Researcher: The target is a cystatin domain-containing protein from the IRL clade, possibly just one domain of it: MRFQSLSLLFLILFASATLNQAIPGGWTPIKNITDPYVIEIARFAVVEYNKQKGATLEFEKLIKGESQVVAGTNYHLTLSAKDGSSSNNYEAAVSDQPLKHLRNLTSFKRV

The starting design is a 79-residue minibinder: SESEQFEYMYALFHQYMQQNGVSTTSKEMKKFRKLAEEAVKKAEKGEFTEKDQKEFQKKFEKMKKIAEKKAEEIKKAEQ

Modelled complex:
């Protein structure tokens, strides 16, 4: 049995499954915005922003988002968080490589 | 690299599961993620065997069936 076929094996097994999804490399709307994995990404964005800016935002909820498959997944999320007594909306971008356990906040701004 | 290609393929599968309504933090998905992590590590070390390939293929097909079943349940609920 040949070792070199791991990526090819995955590609062959997965080929028919992608017929029901958006084209890879494009931005696809996140259908379930309560998906715990996506919520974890959103929460990470707020925590990381607080660390980088010395802020104290409190994550509230995910409003909407999109994902893009690259070598991992890029997320573009709209979320709400409390800034003291005020609830504000923010846009965050996160790069996520789950098999390498790498996750980075690439942008975060109030909208 | 093969690691980057595999990460890409895993991300496609992860998105496929989400689009079919399967929780990507479920026990089954966590087991598959762990199996994929081990497969990449073995492949990078030249230690990925035919047995490993068969186990990966079997688990992949199991997850695909779970996604197909969940998608049908959602479709019926929307009728």
């Amino acid at each position: 049995m040949r070792f070199q076929s791991l990526s090819l094996l995955f590609l062959i097994l997965f080929a028919s499954a992608t017929l029901n999804q958006a084209i890879p490399g494009g931005w696809t709307p996140i259908k379930n915005i309560t998906d715990p994995y996506v919520i974890e990404i959103a929460r990470f964005a707020v925590v990381e922003y607080n660390k980088q800016k010395g802020a104290t935002l409190e994550f509230e909820k995910l409003i909407k988002g999109e994902s893009q498959v690259v070598a991992g997944t890029n997320y573009h999320l709209t979320l709400s968080a409390k800034d003291g007594s005020s609830s504000n909306n923010y846009e965050a971008a996160v790069s996520d490589q789950p098999l390498k356990h790498l996750r980075n906040l690439t942008s975060f701004k109030r909208v | 690299s093969e690691s980057e290609q595999f990460e890409y393929m895993y991300a496609l599968f992860h998105q496929y599961m989400q689009q079919n309504g399967v929780s990507t933090t479920s026990k089954e998905m966590k087991k598959f993620r762990k199996l994929a992590e081990e497969a990449v590590k073995k492949a990078e070390k030249g230690e990925f065997t035919e047995k490993d390939q068969k186990e990966f293929q079997k688990k992949f097909e199991k997850m695909k069936k779970i996604a197909e079943k969940k998608a049908e349940e959602i479709k019926k609920a929307e009728q």

How does it sit?

Modeller: Every structure and outcome here is computed, and none of these binders has been made or measured. The binder has three helices. Helix 1 supplies much of the interface, lying against target F10, F14, V69 to G72, P98 and L99. The following loop reaches target D35 to Y37, helix 2 meets target L99 and H101, and helix 3 runs along the target's hydrophobic N-terminal helix.

Researcher: What does M17L, in helix 1, do?

Modeller: It leaves predicted binding about the same. Neither methionine nor leucine keeps a steady hold on the target here, which probably explains the indifference. The start remains the running best.

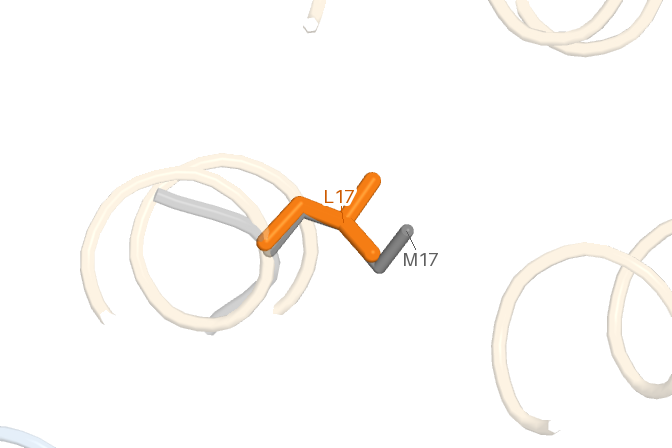
M17L, with the old side chain gray and the new one orange; target residues, blue in close-ups, are too distant to appear. These views use one predicted model apiece and draw its polar contacts as dashes; the description keeps to bonds found in a majority of the models.

Researcher: And Y16N, next door?

Modeller: There is no real change in silico, so the edit is not kept. The tyrosine rests against target Q21. The smaller asparagine cannot be placed reliably, so contacts do not explain why losing the ring is tolerated.

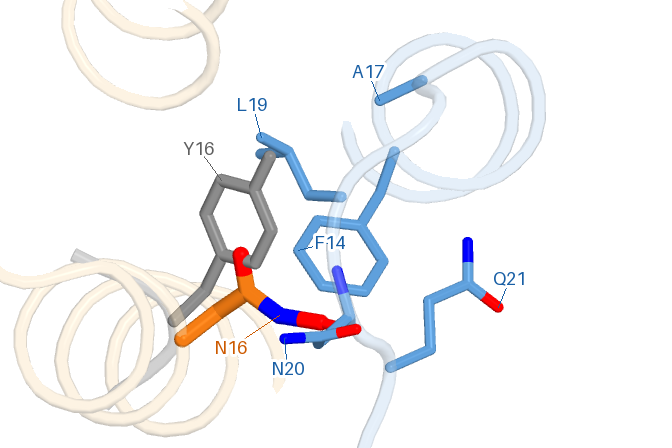
Y16N beside target F14, A17, L19, N20 and Q21.

Researcher: How about Q19Y, toward the end of helix 1?

Modeller: It is predicted to weaken binding. Glutamine touches target Q21 and hydrogen-bonds to target K31. A bulky ring may suit that polar patch less well, though the tyrosine's position is uncertain. Q19 stays.

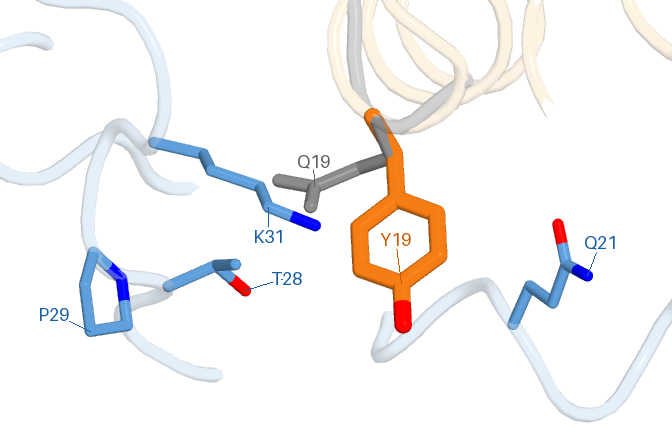
Q19Y with target Q21, T28, P29 and K31.

Researcher: What happens with H14R, in the same helix?

Modeller: This variant underperforms the running best in silico and is set aside. Histidine lies against target Y37. Arginine is longer and positively charged, and either property could be unwelcome, but there is no dependable pose to check.

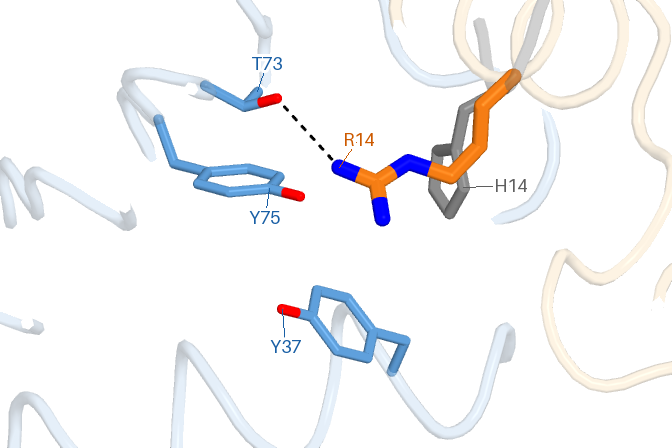
H14R near target Y37, T73 and Y75.

Researcher: And E37W, in helix 2?

Modeller: The edit is predicted to diminish binding, so E37 stays. Glutamate contacts target L99 and hydrogen-bonds to target H101. Where tryptophan would settle is unclear, but its large ring is unlikely to reproduce the carboxylate's bond.

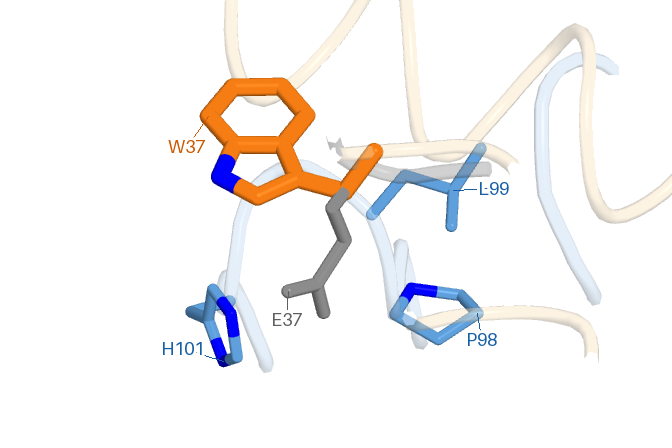
E37W overlaid on the earlier design's pose, with target P98, L99 and H101.

Researcher: Back in helix 1, what about Q18R?

Modeller: It is predicted to strengthen binding. Glutamine only grazes target D35, V38 and Y75, whereas arginine forms a salt bridge with target D35 and leans on target Y37. Its reach and positive charge plausibly suit that acidic spot. Among other changes, binder E7 gains a salt bridge to target K100 but loses its bond to the backbone of target L99, and binder T24 loses its bond to target D35. The Q18R variant becomes the running best.

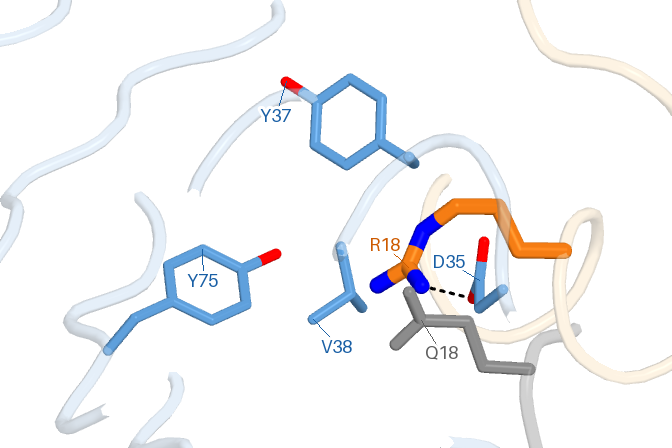
Q18R with target D35, Y37, V38 and Y75.

Researcher: On that background, how does H14Q fare?

Modeller: It outperforms the running best in silico. Histidine sits against target Y37 and P98, while glutamine just brushes those and target T73 and Y75. The binder shifts: its E7 now hydrogen-bonds to the backbone of target L99 and K100, and its F6 leaves target F10 and L99. The benefit may come from that reseating more than from glutamine's own contacts. H14Q+Q18R carries forward.

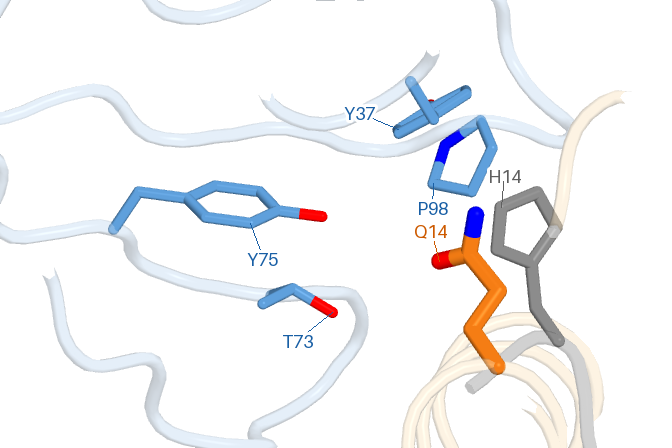
H14Q among target Y37, T73, Y75 and P98.

Researcher: What does M9Q, also in helix 1, do?

Modeller: It is predicted to weaken binding greatly. In the running best, methionine touches target L13. With glutamine the pose moves, and the side chain lies against target F10, L11 and F14. Those hydrophobic side chains offer an amide no good hydrogen-bond partner, a likely cost despite the added contact. M9 is retained.

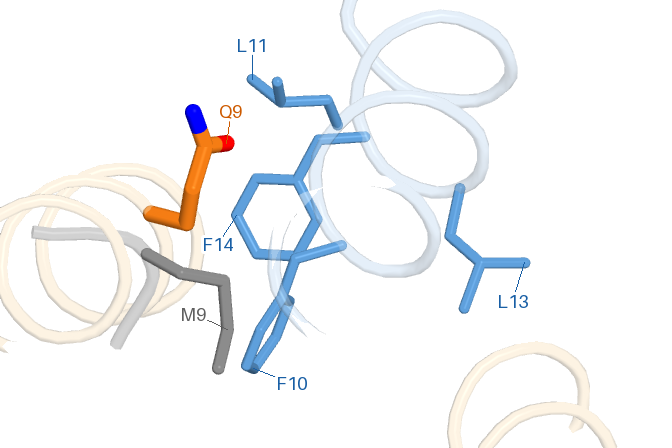
M9Q with target F10, L11, L13 and F14.

Researcher: And E4D, near the start of that helix?

Modeller: Predicted binding hardly moves. Both acids touch target A71, and aspartate adds a salt bridge to target K100. Meanwhile binder Q15 loses its hydrogen bond to target T28, and binder R18 no longer rests on target Y75. The gains and losses may cancel, and E4 stays.

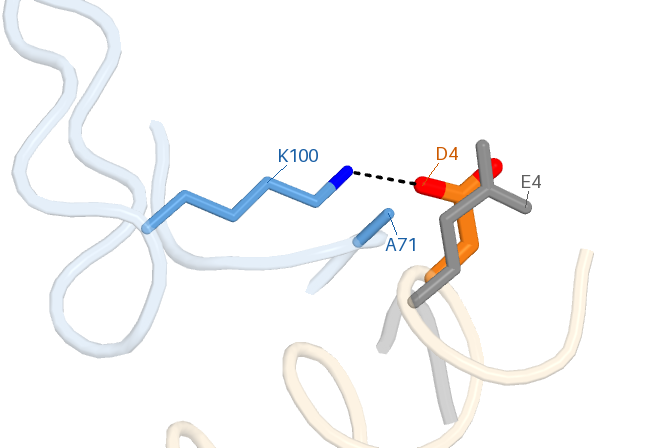
E4D beside target A71 and K100.

Researcher: Over in helix 3, what about F60I?

Modeller: It underperforms by a wide margin in silico and is dropped. Phenylalanine lies against target L13 and S16 on the N-terminal helix. The shorter, branched isoleucine may fail to cover that surface, although its placement is unresolved.

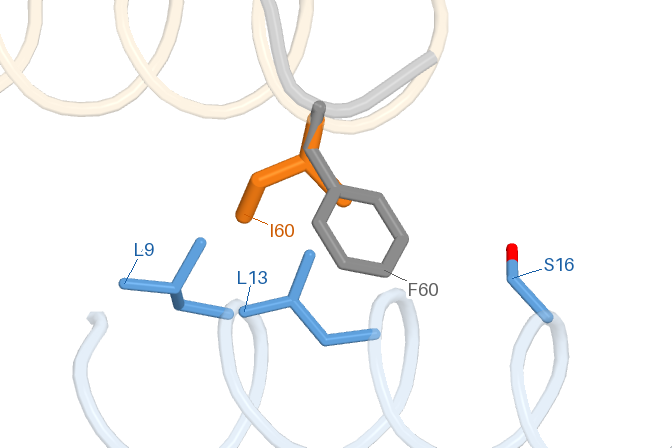
F60I overlaid on the earlier design's pose, with target L9, L13 and S16.

Researcher: And F60E at the same position?

Modeller: This too is predicted to diminish binding sharply, again without a trustworthy pose. Glutamate would bring charge to where the ring meets target L13. Since hydrophobic isoleucine also fares badly, the ring's size and shape probably matter. F60 stays.

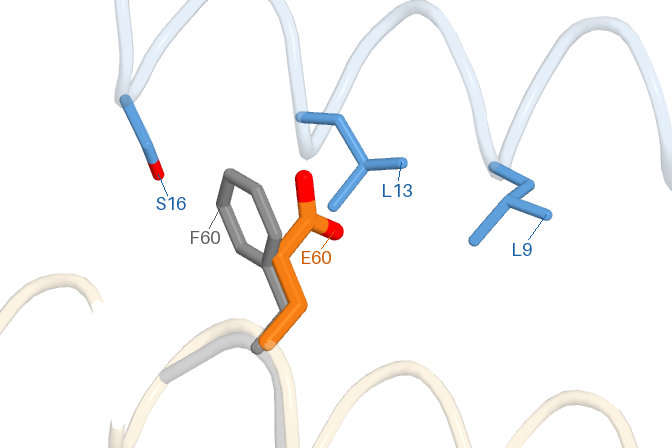
F60E overlaid on the earlier design's pose, with target L9, L13 and S16.

Researcher: Returning to helix 1, how does Q14M do?

Modeller: It is predicted to weaken binding substantially. Methionine settles against target Y37, but binder Q15 and T24 lose their hydrogen bonds to target T28 and D35, and binder R18 leaves target V38. Taken with histidine and arginine, this suggests the site prefers a flexible, neutral, polar residue that sits lightly. Q14 is kept.

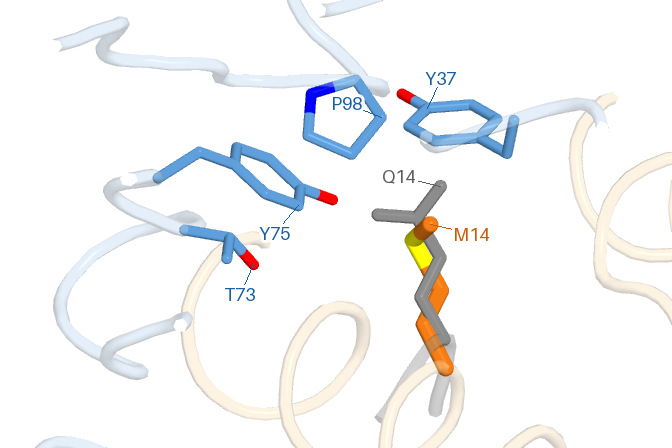
Q14M among target Y37, T73, Y75 and P98.

Researcher: What about Y16S, two residues along?

Modeller: In silico it underperforms heavily, so Y16 stays. The tyrosine now contacts target N20, which tiny serine might not reach, though its location is uncertain. Asparagine is tolerated here in an earlier round, so the ring is not always needed. Either the replacement or the changed background could account for the difference.

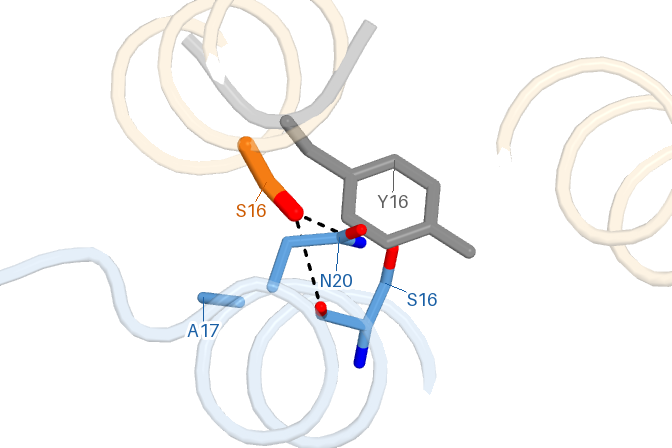
Y16S near target S16, A17 and N20.

Researcher: And R33H, in helix 2?

Modeller: The edit is predicted to diminish binding severely and is discarded. Arginine lies along target P98, hydrogen-bonding to its backbone and to target H101. Histidine has no well-defined placement, but is probably too short to span both partners.

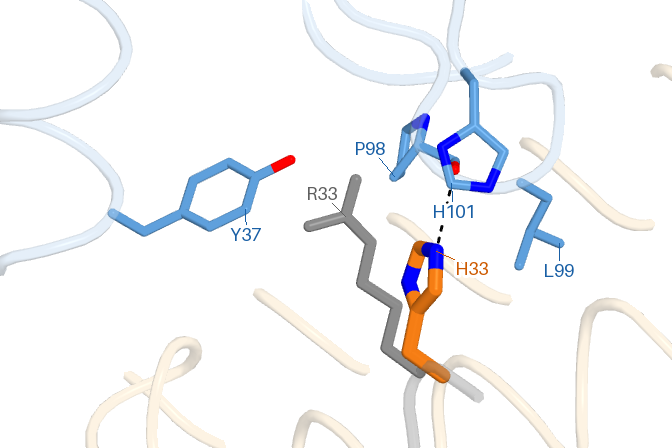
R33H with target Y37, P98, L99 and H101.

Researcher: How does Y10F, in helix 1, turn out?

Modeller: It underperforms markedly in silico. Both rings rest on target P98 and L99, and the only contact lost is between binder R33 and target P98. The hydroxyl might help position that arginine, but the contacts do not explain so large a drop. Y10 remains.

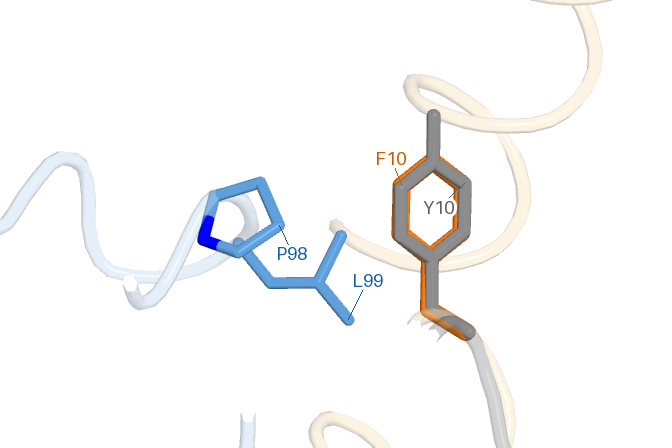
Y10F beside target P98 and L99.

Researcher: What about R18V, farther along the helix?

Modeller: Valine is predicted to weaken binding greatly. In the running best, arginine makes a salt bridge with target D35, touches target V38 and hydrogen-bonds to target Y75. The variant's pose is uncertain, but a short hydrocarbon side chain can supply neither polar interaction, which likely explains the loss. R18 stays.

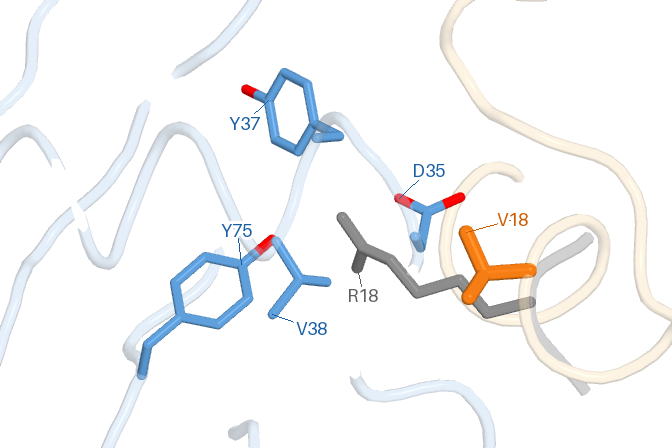
R18V with target D35, Y37, V38 and Y75.

Researcher: And F6L, early in helix 1?

Modeller: It is predicted to boost binding. Phenylalanine contacts target L9, while leucine meets target L8 in a shifted pose. Binder E2 also reaches target L8, and binder Q5 and Y8 pick up target I12. The smaller hydrophobic side chain may let the two helices fit together better. The running best is now F6L+H14Q+Q18R.

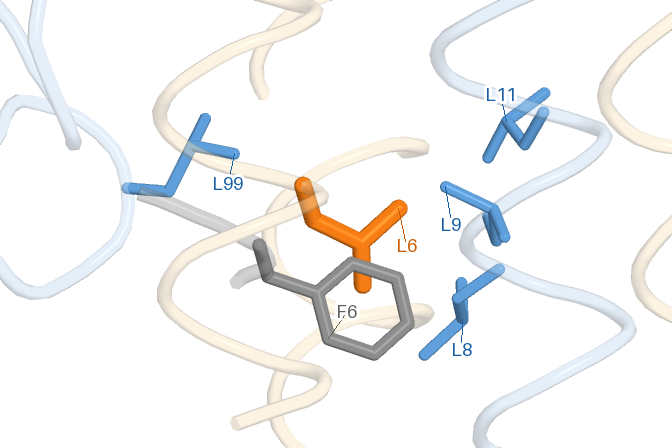
F6L with target L8, L9, L11 and L99.

Researcher: What does the neighbouring edit E7V do?

Modeller: It is predicted to diminish binding steeply. Glutamate touches target A71 and Q97 to L99, and hydrogen-bonds to the backbone of target L99 and K100. Valine still meets target Q97, L99 and K100, but its side chain cannot accept hydrogen bonds. Binder R18 also loses its salt bridge to target D35. New contacts elsewhere, including those with target L11, apparently cannot compensate, and E7 is kept.

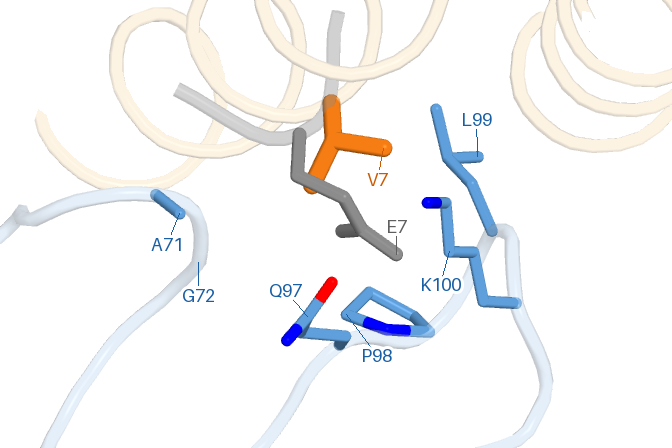
E7V with target A71, G72 and Q97 to K100.

Researcher: And F13L, in the middle of helix 1?

Modeller: This variant outperforms the running best in silico and replaces it. Phenylalanine rests on target L19, which leucine scarcely reaches. Binder M9 gains target L11, and binder R18 sits more closely against target D35. However, binder L6 and F48 leave target L8, and binder F56 leaves target L11. Less bulk may help neighbours settle, but these mixed changes offer no clear explanation.

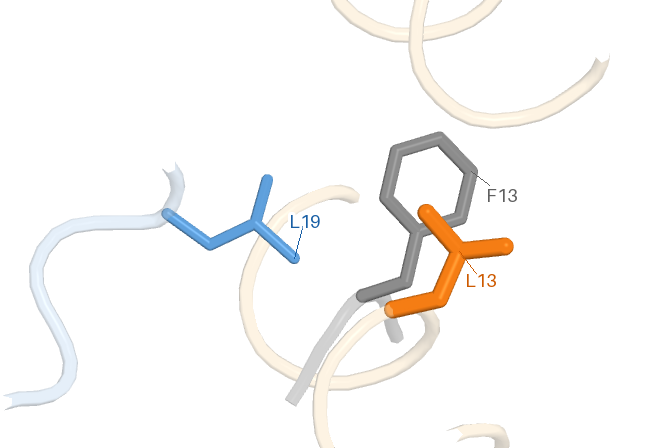
F13L beside target L19.

Researcher: Which design is best overall?

Modeller: F6L+F13L+H14Q+Q18R, which far outperforms the start in silico and has a confidently predicted interface. Its sequence is: SESEQLEYMYALLQQYMRQNGVSTTSKEMKKFRKLAEEAVKKAEKGEFTEKDQKEFQKKFEKMKKIAEKKAEEIKKAEQ

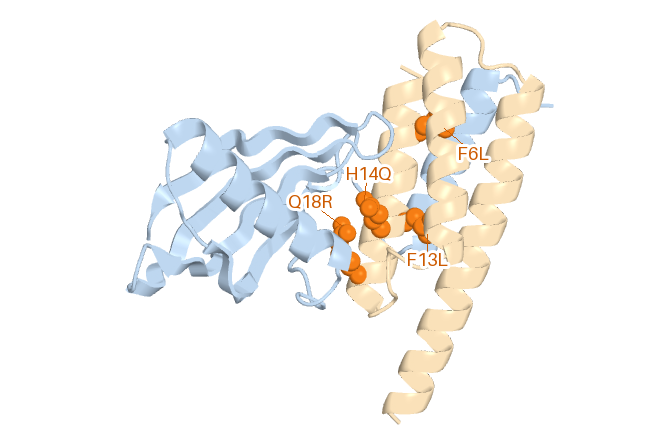
The whole final complex, with the target pale blue, the binder pale orange and side chains that differ from the start as orange spheres.

Researcher: So what does this target want from a binder?

Modeller: The predictions favor specific polar anchors around a hydrophobic face. Binder position 18 suits a long, positive arginine, which pairs with target D35 and bonds to target Y75. Position 7 suits a glutamate that accepts hydrogen bonds from the backbone of target L99 and K100. Around that same loop, the predictions favor binder Y10 with its hydroxyl, R33 reaching the backbone of target P98, and E37 bonding to target H101.

Along the target's N-terminal helix, they favor nonpolar side chains of suitable size. In the final design, binder M9 meets target L11 and I12, F60 meets target A15, and Y16 meets target L19. Binder Y8, A11 and L12 cover nearby target V69, though no round varies them. Leucine is preferred to phenylalanine at binder positions 6 and 13, although neither leucine ends up as a main contact, and glutamine does best among the residues tried at 14 and 19.

The predictions argue against polar replacements at binder positions 9 and 60, trading the ring at 60 for isoleucine, serine at 16, shortening the anchors at 7, 18 and 33, and bulky aromatics at 19 and 37. Extra contact alone is a poor guide, as M9Q and Q14M show, so each side chain is best judged by its chemistry and by what happens across the rest of the modelled interface.